A binder for this site on the DUF493 domain-containing protein faces a mixed chemical problem. Helices, strands and loops present hydrophobic side chains alongside lysines, serines and backbone groups. Burying the former is generally favorable, while burying the latter costs energy unless new partners replace the displaced water.

The target sequence is: MTDKSDAFYKKLKSQLADTALWPTEYLYKFIIPADEDKVKEIHTIFNDMGAVINTKASSKGTYSSVSVNVKMKNPDAVIAKYKEVGEKIEGVISL

The starting binder, a nanobody, is: DVQLVESGGGLVQPGGSLRLSCAASGFFFDEYVMSWFRQAPGKEREFIGAISRIGDVTYYADSEKGRFTISRDNSKNTLYLQMNSLRPEDTAVYYCAANFGTGVDDVGDYAYWGQGTLVTVSS

Co-folded model of the target and the binder:
């Protein structure tokens, strides 16, 4: 699991560096278990970054879809937030 | 050309097990959340579950009772569905799909679909 995660983020960093000029707006899309505390944690993680956060409950109410539109300074910063979200919030799928 | 090709379907007795595969080509498989759906005769396509791009997190429909396990092998560009303790009501065409939306459990969240593989559970 850790080795697969490290390989994924290494590849993602290279792709982000190759496809955009930094800094740029970045759109995170998270699927999280239906839990108000987990949505609140997303707000805390992206606090003071000027992020626009939109939350939508799934039609069956079993998860929340959370999007975060935020200006990120470089690919390492993008990856650091993916890692922070994964570490702090159990059951998150990043889209 | 994007292709998703399911295989491994067939006739199985109740209580049996079956593993489905979904071979992907024509796109960067490891960049997509992947899902399994099924469609029983006369019913709408039903979400089974989704798996993260890395494969470390899965999300299953509430109606799923822990009998099915989704996995992926990004080195082989292949998605899997392990089905255990099969029942006649599991008879359906099973589809894999690649996510491009903002949710995971609606057919509208998926851009690429396979043609499906038929699973028949009958004594």
């Amino acid at each position: 699991m850790t080795d697969k995660s490290d390989a994924f983020y290494k590849k993602l960093k290279s792709q982000l560096a190759d496809t955009a000029l930094w800094p740029t707006e970045y759109l995170y899309k998270f699927i999280i278990p239906a839990d108000e505390d987990k949505v609140k944690e997303i707000h805390t993680i992206f606090n003071d970054m000027g992020a626009v956060i939109n939350t939508k409950a799934s039609s069956k109410g079993t998860y929340s879809s959370v999007s975060v539109n935020v200006k990120m300074k470089n690919p390492d910063a993008v990856i650091a937030k993916y890692k922070e979200v994964g570490e702090k919030i159990e059951g998150v799928i990043s889209l | 050309d994007v292709q998703l090709v399911e295989s491994g379907g067939g006739l199985v007795q109740p209580g049996g097990s079956l593993r489905l595969s979904c071979a992907a080509s024509g796109f960067f498989f490891d960049e997509y959340v992947m899902s399994w759906f099924r469609q029983a005769p006369g019913k709408e396509r039903e979400f089974i579950g989704a798996i993260s791009r890395i494969g470390d997190v899965t999300y299953y429909a509430d109606s799923e009772k822990g009998r099915f396990t989704i996995s992926r092998d990004n080195s082989k560009n292949t998605l899997y569905l392990q089905m255990n303790s099969l029942r006649p009501e599991d008879t359906a065409v099973y589809y894999c799909a690649a996510n491009f939306g903002t949710g995971v459990d609606d057919v509208g969240d998926y851009a690429y679909w396979g043609q499906g593989t038929l699973v028949t559970v009958s004594s």

All structures here are computed, so every effect on binding is a prediction rather than a measurement. Numbering is sequential along each chain, and residues belong to the binder unless assigned to the target. Each mutant is compared with its parent, the best design so far.

## Mutant 1: positions 31 and 99

Changing glutamate 31 to methionine and asparagine 99 to leucine seems to help predicted binding greatly. In CDR1, the first binding loop, Glu31 hydrogen bonds to target Gln15, whereas Met31 lies against target Phe8, Lys11 and Gln15. A flexible nonpolar chain plausibly suits this helix face. Leu99 in CDR3 only grazes target Ile31 and Leu95. The two effects cannot be separated, and both mutations carry forward.

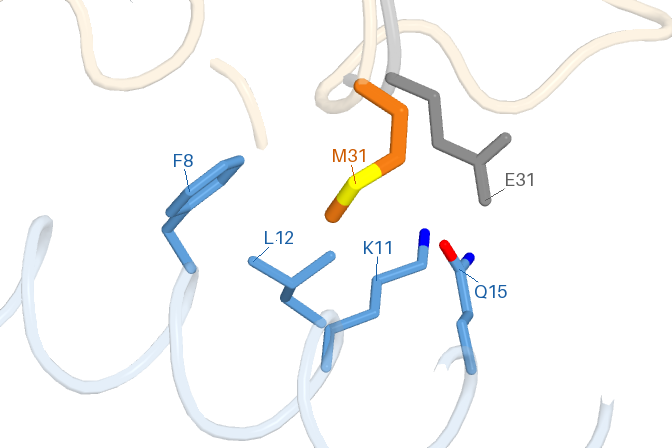
Glutamate 31 (gray) to methionine (orange), with target Phe8, Lys11, Leu12 and Gln15 in blue. The close-ups each come from a single predicted structure, whose polar contacts are dashed; the text goes by what most predictions agree on, which may be fewer bonds.

## Mutant 2: positions 52 and 103

With serine 52 to methionine and glycine 103 to tyrosine, modelled engagement with the target likely fades sharply. In the parent, Ser52 of CDR2 rests against target Ile93, and Gly103 brushes target Tyr63. The mutant cannot be placed reliably, perhaps because there is too little room for larger side chains. The parent stays.

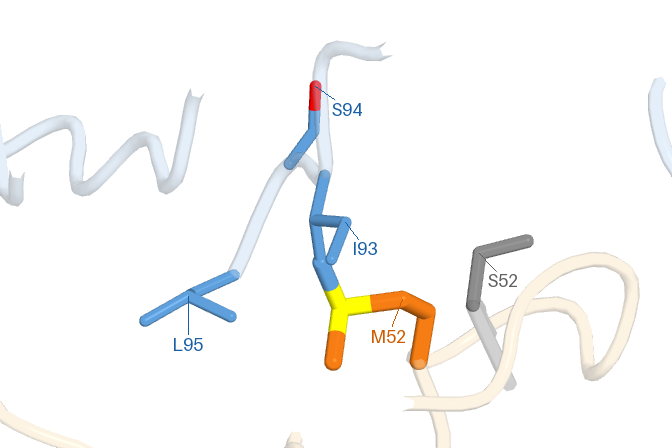
Serine 52 to methionine, beside target Ile93, Ser94 and Leu95.

## Mutant 3: positions 53 and 59

Mutating arginine 53 to proline and tyrosine 59 to asparagine is likely a large setback for predicted binding. Arg53 contacts target Phe8 and Leu95 and hydrogen bonds to the backbone and side chain of target Ser94. Tyr59 hydrogen bonds to target Thr62 and meets target Tyr63. Both replacements make only glancing contact, and Asp30 loses its salt bridge to target Lys11. Neither is kept.

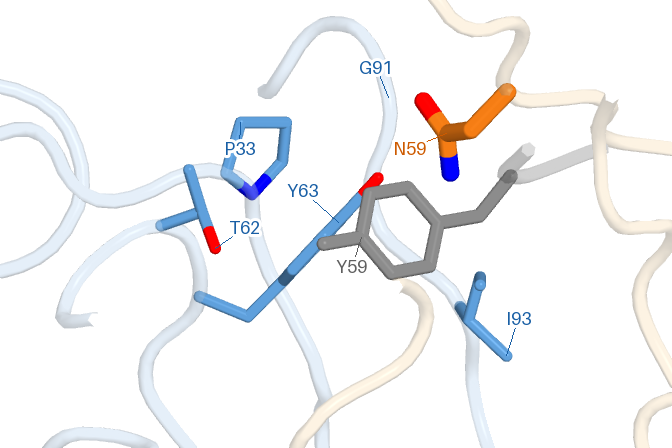
Tyrosine 59 to asparagine, near target Pro33, Thr62, Tyr63 and Ile93.

## Mutant 4: positions 52 and 53

What serine 52 to threonine and arginine 53 to alanine do to computed binding is reduce it greatly. No dependable pose emerges. Alanine cannot reproduce arginine's hydrogen bonds to target Ser94, and threonine's extra methyl may crowd target Ile93. The parent is retained.

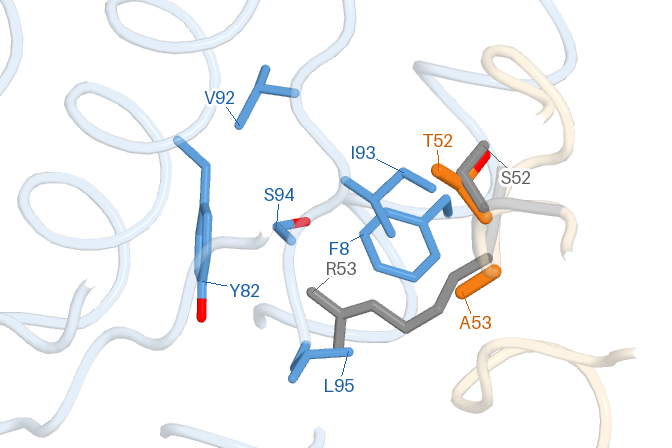
Arginine 53 to alanine and serine 52 to threonine, laid onto the parent's pose near target Phe8, Ile93 and Ser94.

## Mutant 5: positions 28 and 57

Changing phenylalanine 28 to glycine and valine 57 to tryptophan seems to hurt predicted binding badly. Phe28 skims target Lys11 and Gln15, while Val57 fits against target Gly91 and Ile93. Tryptophan may be too bulky and glycine may loosen CDR1, but the mutant's placement is uncertain. Both are dropped.

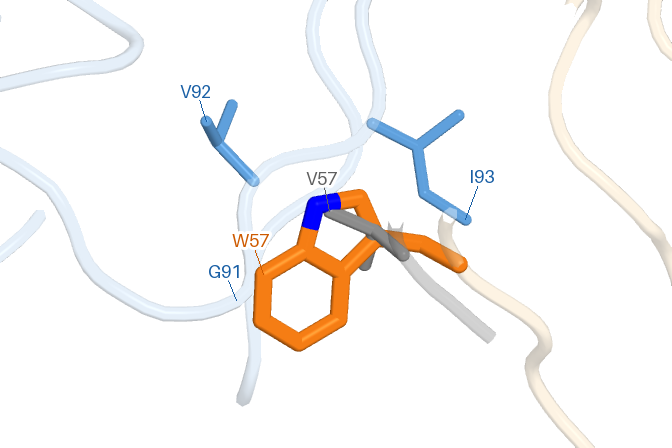
Valine 57 to tryptophan, beside target Gly91, Val92 and Ile93.

## Mutant 6: positions 28 and 102

With phenylalanine 28 to threonine and threonine 102 to alanine, modelled engagement likely weakens. Position 28 remains marginal to the interface. Thr102 sits against target Ser65 and Leu95, which the shorter alanine scarcely reaches, so looser packing is a reasonable explanation. The parent stands.

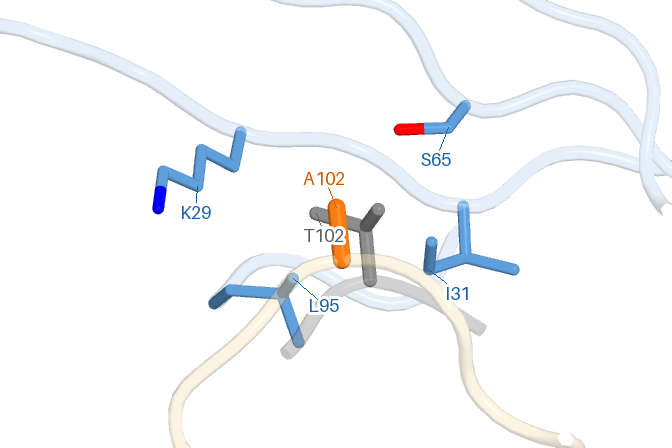
Threonine 102 to alanine, with target Lys29, Ile31, Ser65 and Leu95.

## Mutant 7: positions 31 and 54

Mutating methionine 31 to glutamate and isoleucine 54 to serine is predicted to be a major setback. Ile54 covers target Lys4, Ser5, Phe8 and Tyr9, and Met31 meets the same phenylalanine. The polar replacements yield no reliable complex, presumably because they strip hydrophobic cover from this helix. Neither carries forward.

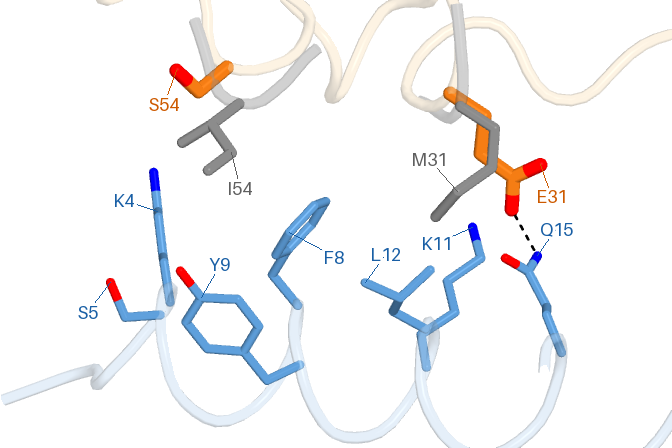
Methionine 31 to glutamate and isoleucine 54 to serine, along target Phe8, Tyr9, Lys11 and Gln15.

## Mutant 8: positions 53 and 103

The expected effect of arginine 53 to glycine and glycine 103 to serine is much weaker binding. Gly53 keeps none of arginine's contacts, and neighboring Ile54 loses target Ser5 and Tyr9. Ser103 only brushes target Ser58 and Ser59. A hydrogen bond gained between Thr102 and target Ser65 apparently cannot compensate, and the parent remains.

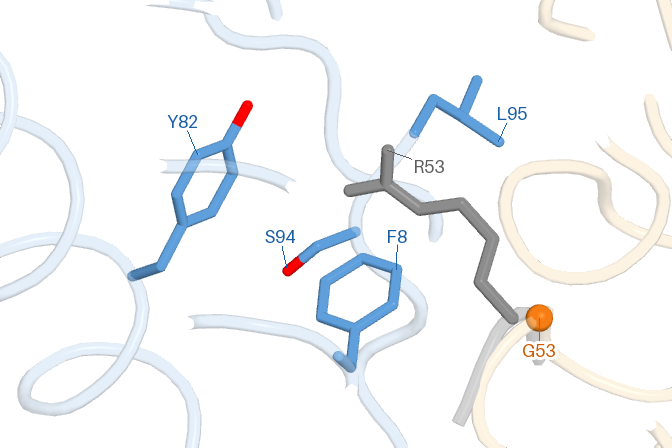
Arginine 53 to glycine, with target Phe8, Tyr82, Ser94 and Leu95.

## Mutant 9: positions 28 and 105

Changing phenylalanine 28 to aspartate and aspartate 105 to valine seems to harm computed binding severely. Asp105 touches and hydrogen bonds to target Tyr63, and valine's side chain cannot form such a bond. Without a trustworthy pose, however, the blame cannot be assigned. Both mutations are discarded.

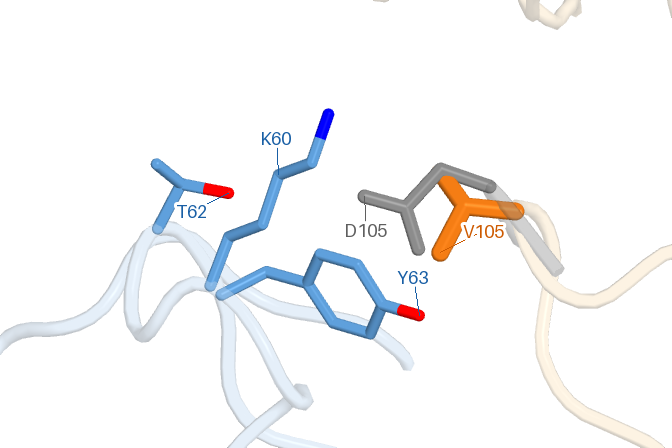
Aspartate 105 to valine, laid onto the parent's pose near target Lys60, Thr62 and Tyr63.

## Mutant 10: positions 99 and 104

With leucine 99 to methionine and valine 104 to methionine, modelled engagement likely intensifies. Met99 settles against target Ile31 and Leu95, which leucine only grazes. Met104 preserves valine's contacts with target Ile31 and Tyr63, including the backbone hydrogen bond to that tyrosine. Longer, flexible chains may fill this hydrophobic surface better. This mutant becomes the parent.

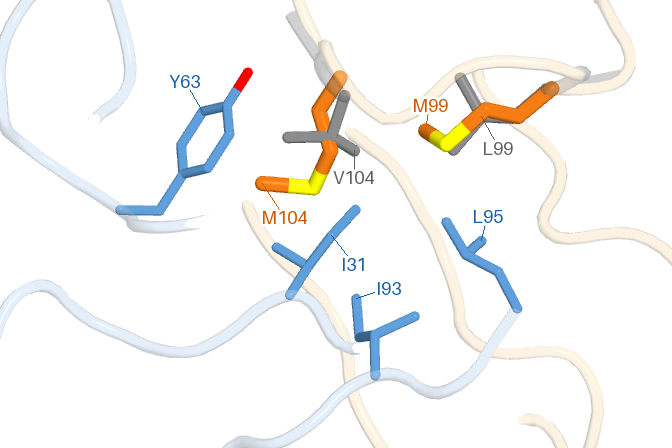
Valine 104 and leucine 99 each to methionine, with target Ile31, Tyr63, Ile93 and Leu95.

## Mutant 11: positions 59 and 105

Mutating tyrosine 59 to leucine and aspartate 105 to glutamate is likely a setback for predicted binding. In this parent, Tyr59 contacts target Pro33 and Ile93 and hydrogen bonds to the backbone of target Gly91. Leucine keeps only the isoleucine contact. Glu105 switches its hydrogen bond from target Tyr63 to Thr62 and adds packing, which may not repay the lost tyrosine. Neither is adopted.

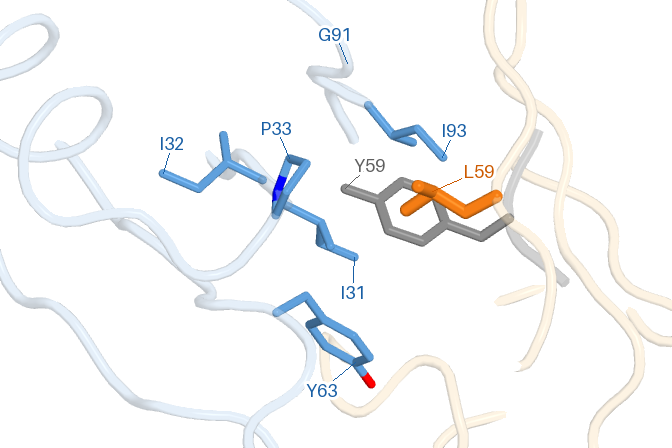
Tyrosine 59 to leucine, near target Pro33, Tyr63, Gly91 and Ile93.

## Mutant 12: positions 28 and 31

What phenylalanine 28 to proline and methionine 31 to valine do to predicted binding is cut it sharply. Phe28 now leans on target Lys11, and Met31 spans target Phe8, Lys11, Leu12 and Gln15. Valine may lack the reach and proline may distort the loop, though no convincing pose is available to check. The parent holds.

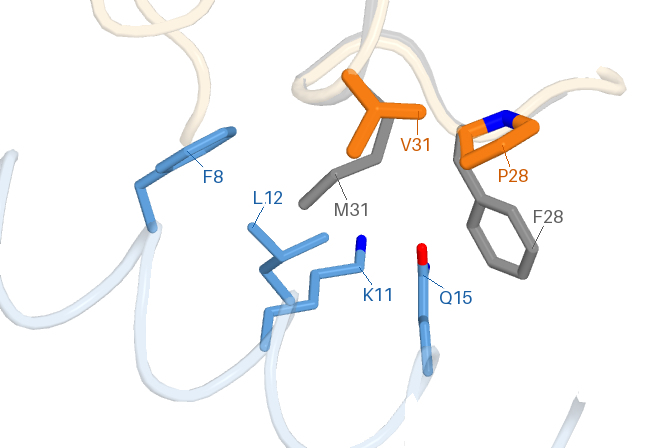
Methionine 31 to valine and phenylalanine 28 to proline, laid onto the parent's pose by target Phe8, Lys11, Leu12 and Gln15.

## Mutant 13: positions 99 and 100

Changing methionine 99 to leucine and phenylalanine 100 to threonine seems to help predicted binding. Leu99 keeps target Leu95 but gives up target Ile31, and neither residue at 100 contacts the target consistently. Elsewhere, Asp105 gains a hydrogen bond to target Ser58, while Met104 reaches target Ile93 but loses its backbone bond to target Tyr63. These mixed changes do not clearly explain the gain. Both mutations carry forward.

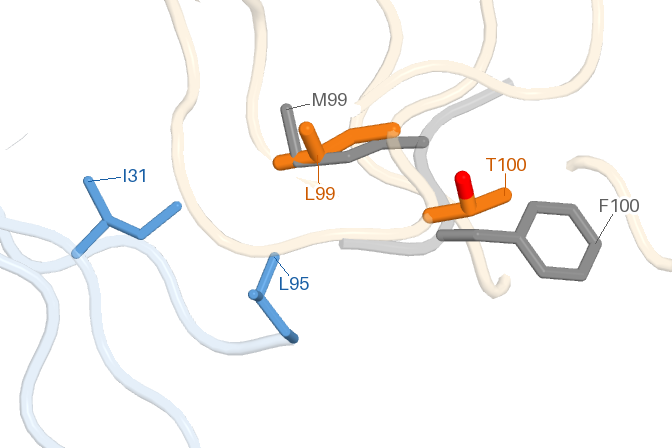
Methionine 99 to leucine and phenylalanine 100 to threonine, with target Ile31 and Leu95.

## Mutant 14: positions 52 and 106

With serine 52 to leucine and aspartate 106 to lysine, computed engagement likely falls steeply. Asp106 hydrogen bonds to the backbone and side chain of target Ser59, which lysine hardly contacts. Leu52 still meets target Ile93, but the binder shifts, possibly to accommodate its bulk, and Met31 and Arg53 lose contacts. The parent stays.

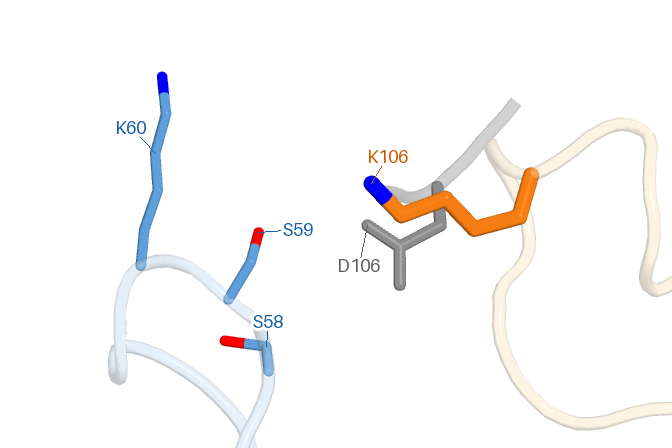
Aspartate 106 to lysine, beside target Ser58, Ser59 and Lys60.

## Mutant 15: positions 53 and 54

Mutating arginine 53 to leucine and isoleucine 54 to methionine is expected to be a large setback. Leu53 reaches target Phe8 and Ser94 without arginine's hydrogen bonds, and Met54 loses target Lys4 and Tyr9. Hydrophobicity alone appears to replace neither polar pairing nor shape. Both are set aside.

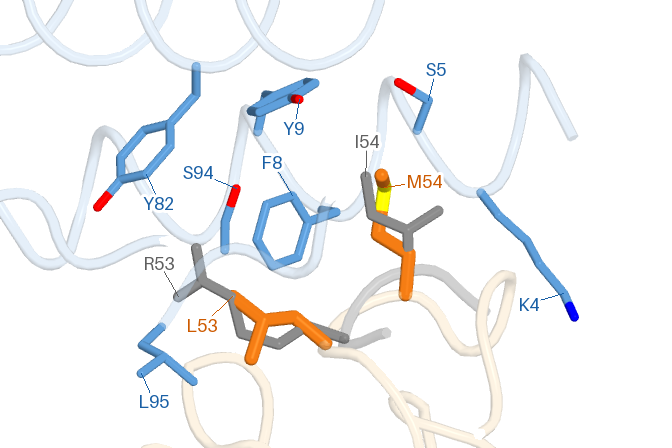
Arginine 53 to leucine and isoleucine 54 to methionine, near target Lys4, Phe8, Tyr9 and Ser94.

## Mutant 16: positions 31 and 53

The predicted effect of methionine 31 to valine and arginine 53 to phenylalanine is far weaker binding. The complex has no well-defined arrangement. Valine probably covers less of the target helix, and a phenyl ring cannot supply arginine's hydrogen bonds to target Ser94. The parent is unchanged.

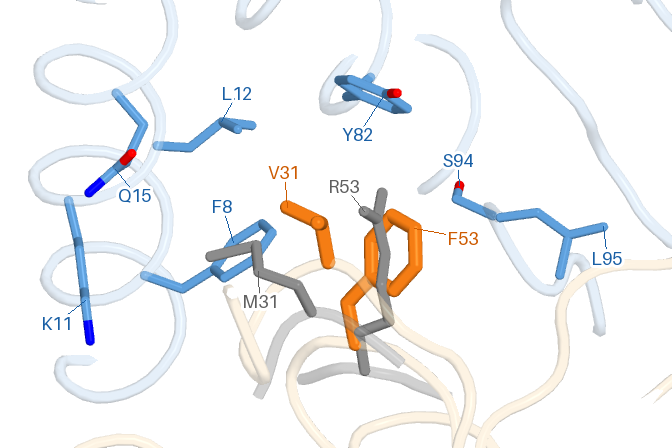
Arginine 53 to phenylalanine and methionine 31 to valine, laid onto the parent's pose near target Phe8, Gln15 and Ser94.

## What the target wants

The best design is mutant 13, predicted to bind far better than the start, with a confidently modelled interface. It carries glutamate 31 to methionine, asparagine 99 to leucine, phenylalanine 100 to threonine and valine 104 to methionine.

Its sequence is: DVQLVESGGGLVQPGGSLRLSCAASGFFFDMYVMSWFRQAPGKEREFIGAISRIGDVTYYADSEKGRFTISRDNSKNTLYLQMNSLRPEDTAVYYCAALTGTGMDDVGDYAYWGQGTLVTVSS

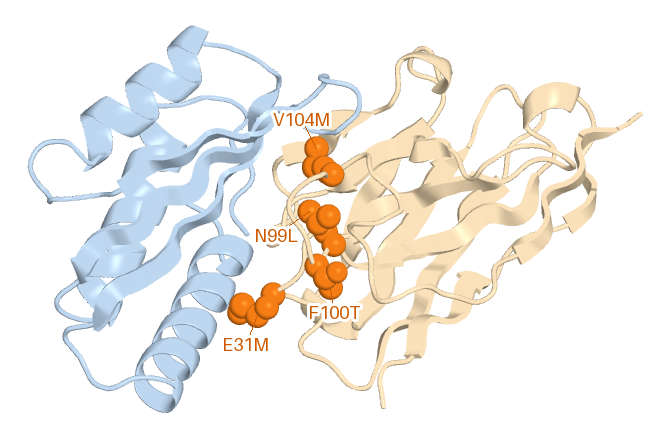
The final complex, with the target pale blue, the binder pale orange and side chains that differ from the start as orange spheres.

Because the mutations come in pairs, single-position preferences are inferences. The predictions favor nonpolar cover from Met31 and Ile54 around target Phe8, edged by Asp30's salt bridge to target Lys11. They also favor leucine or methionine at 99 and methionine at 104 over the target's Ile31, Tyr63, Ile93 and Leu95, with Thr102 against target Ser65.

The favored polar partners are Arg53 for target Ser94, Tyr59 for the target Gly91 backbone, and Asp105 and Asp106 for target Ser58 and Ser59. The predictions argue against replacing Arg53, adding bulk at 52 or 57 beside target Ile93, placing short or polar side chains at 31 and 54, and giving up Tyr59 or those two aspartates.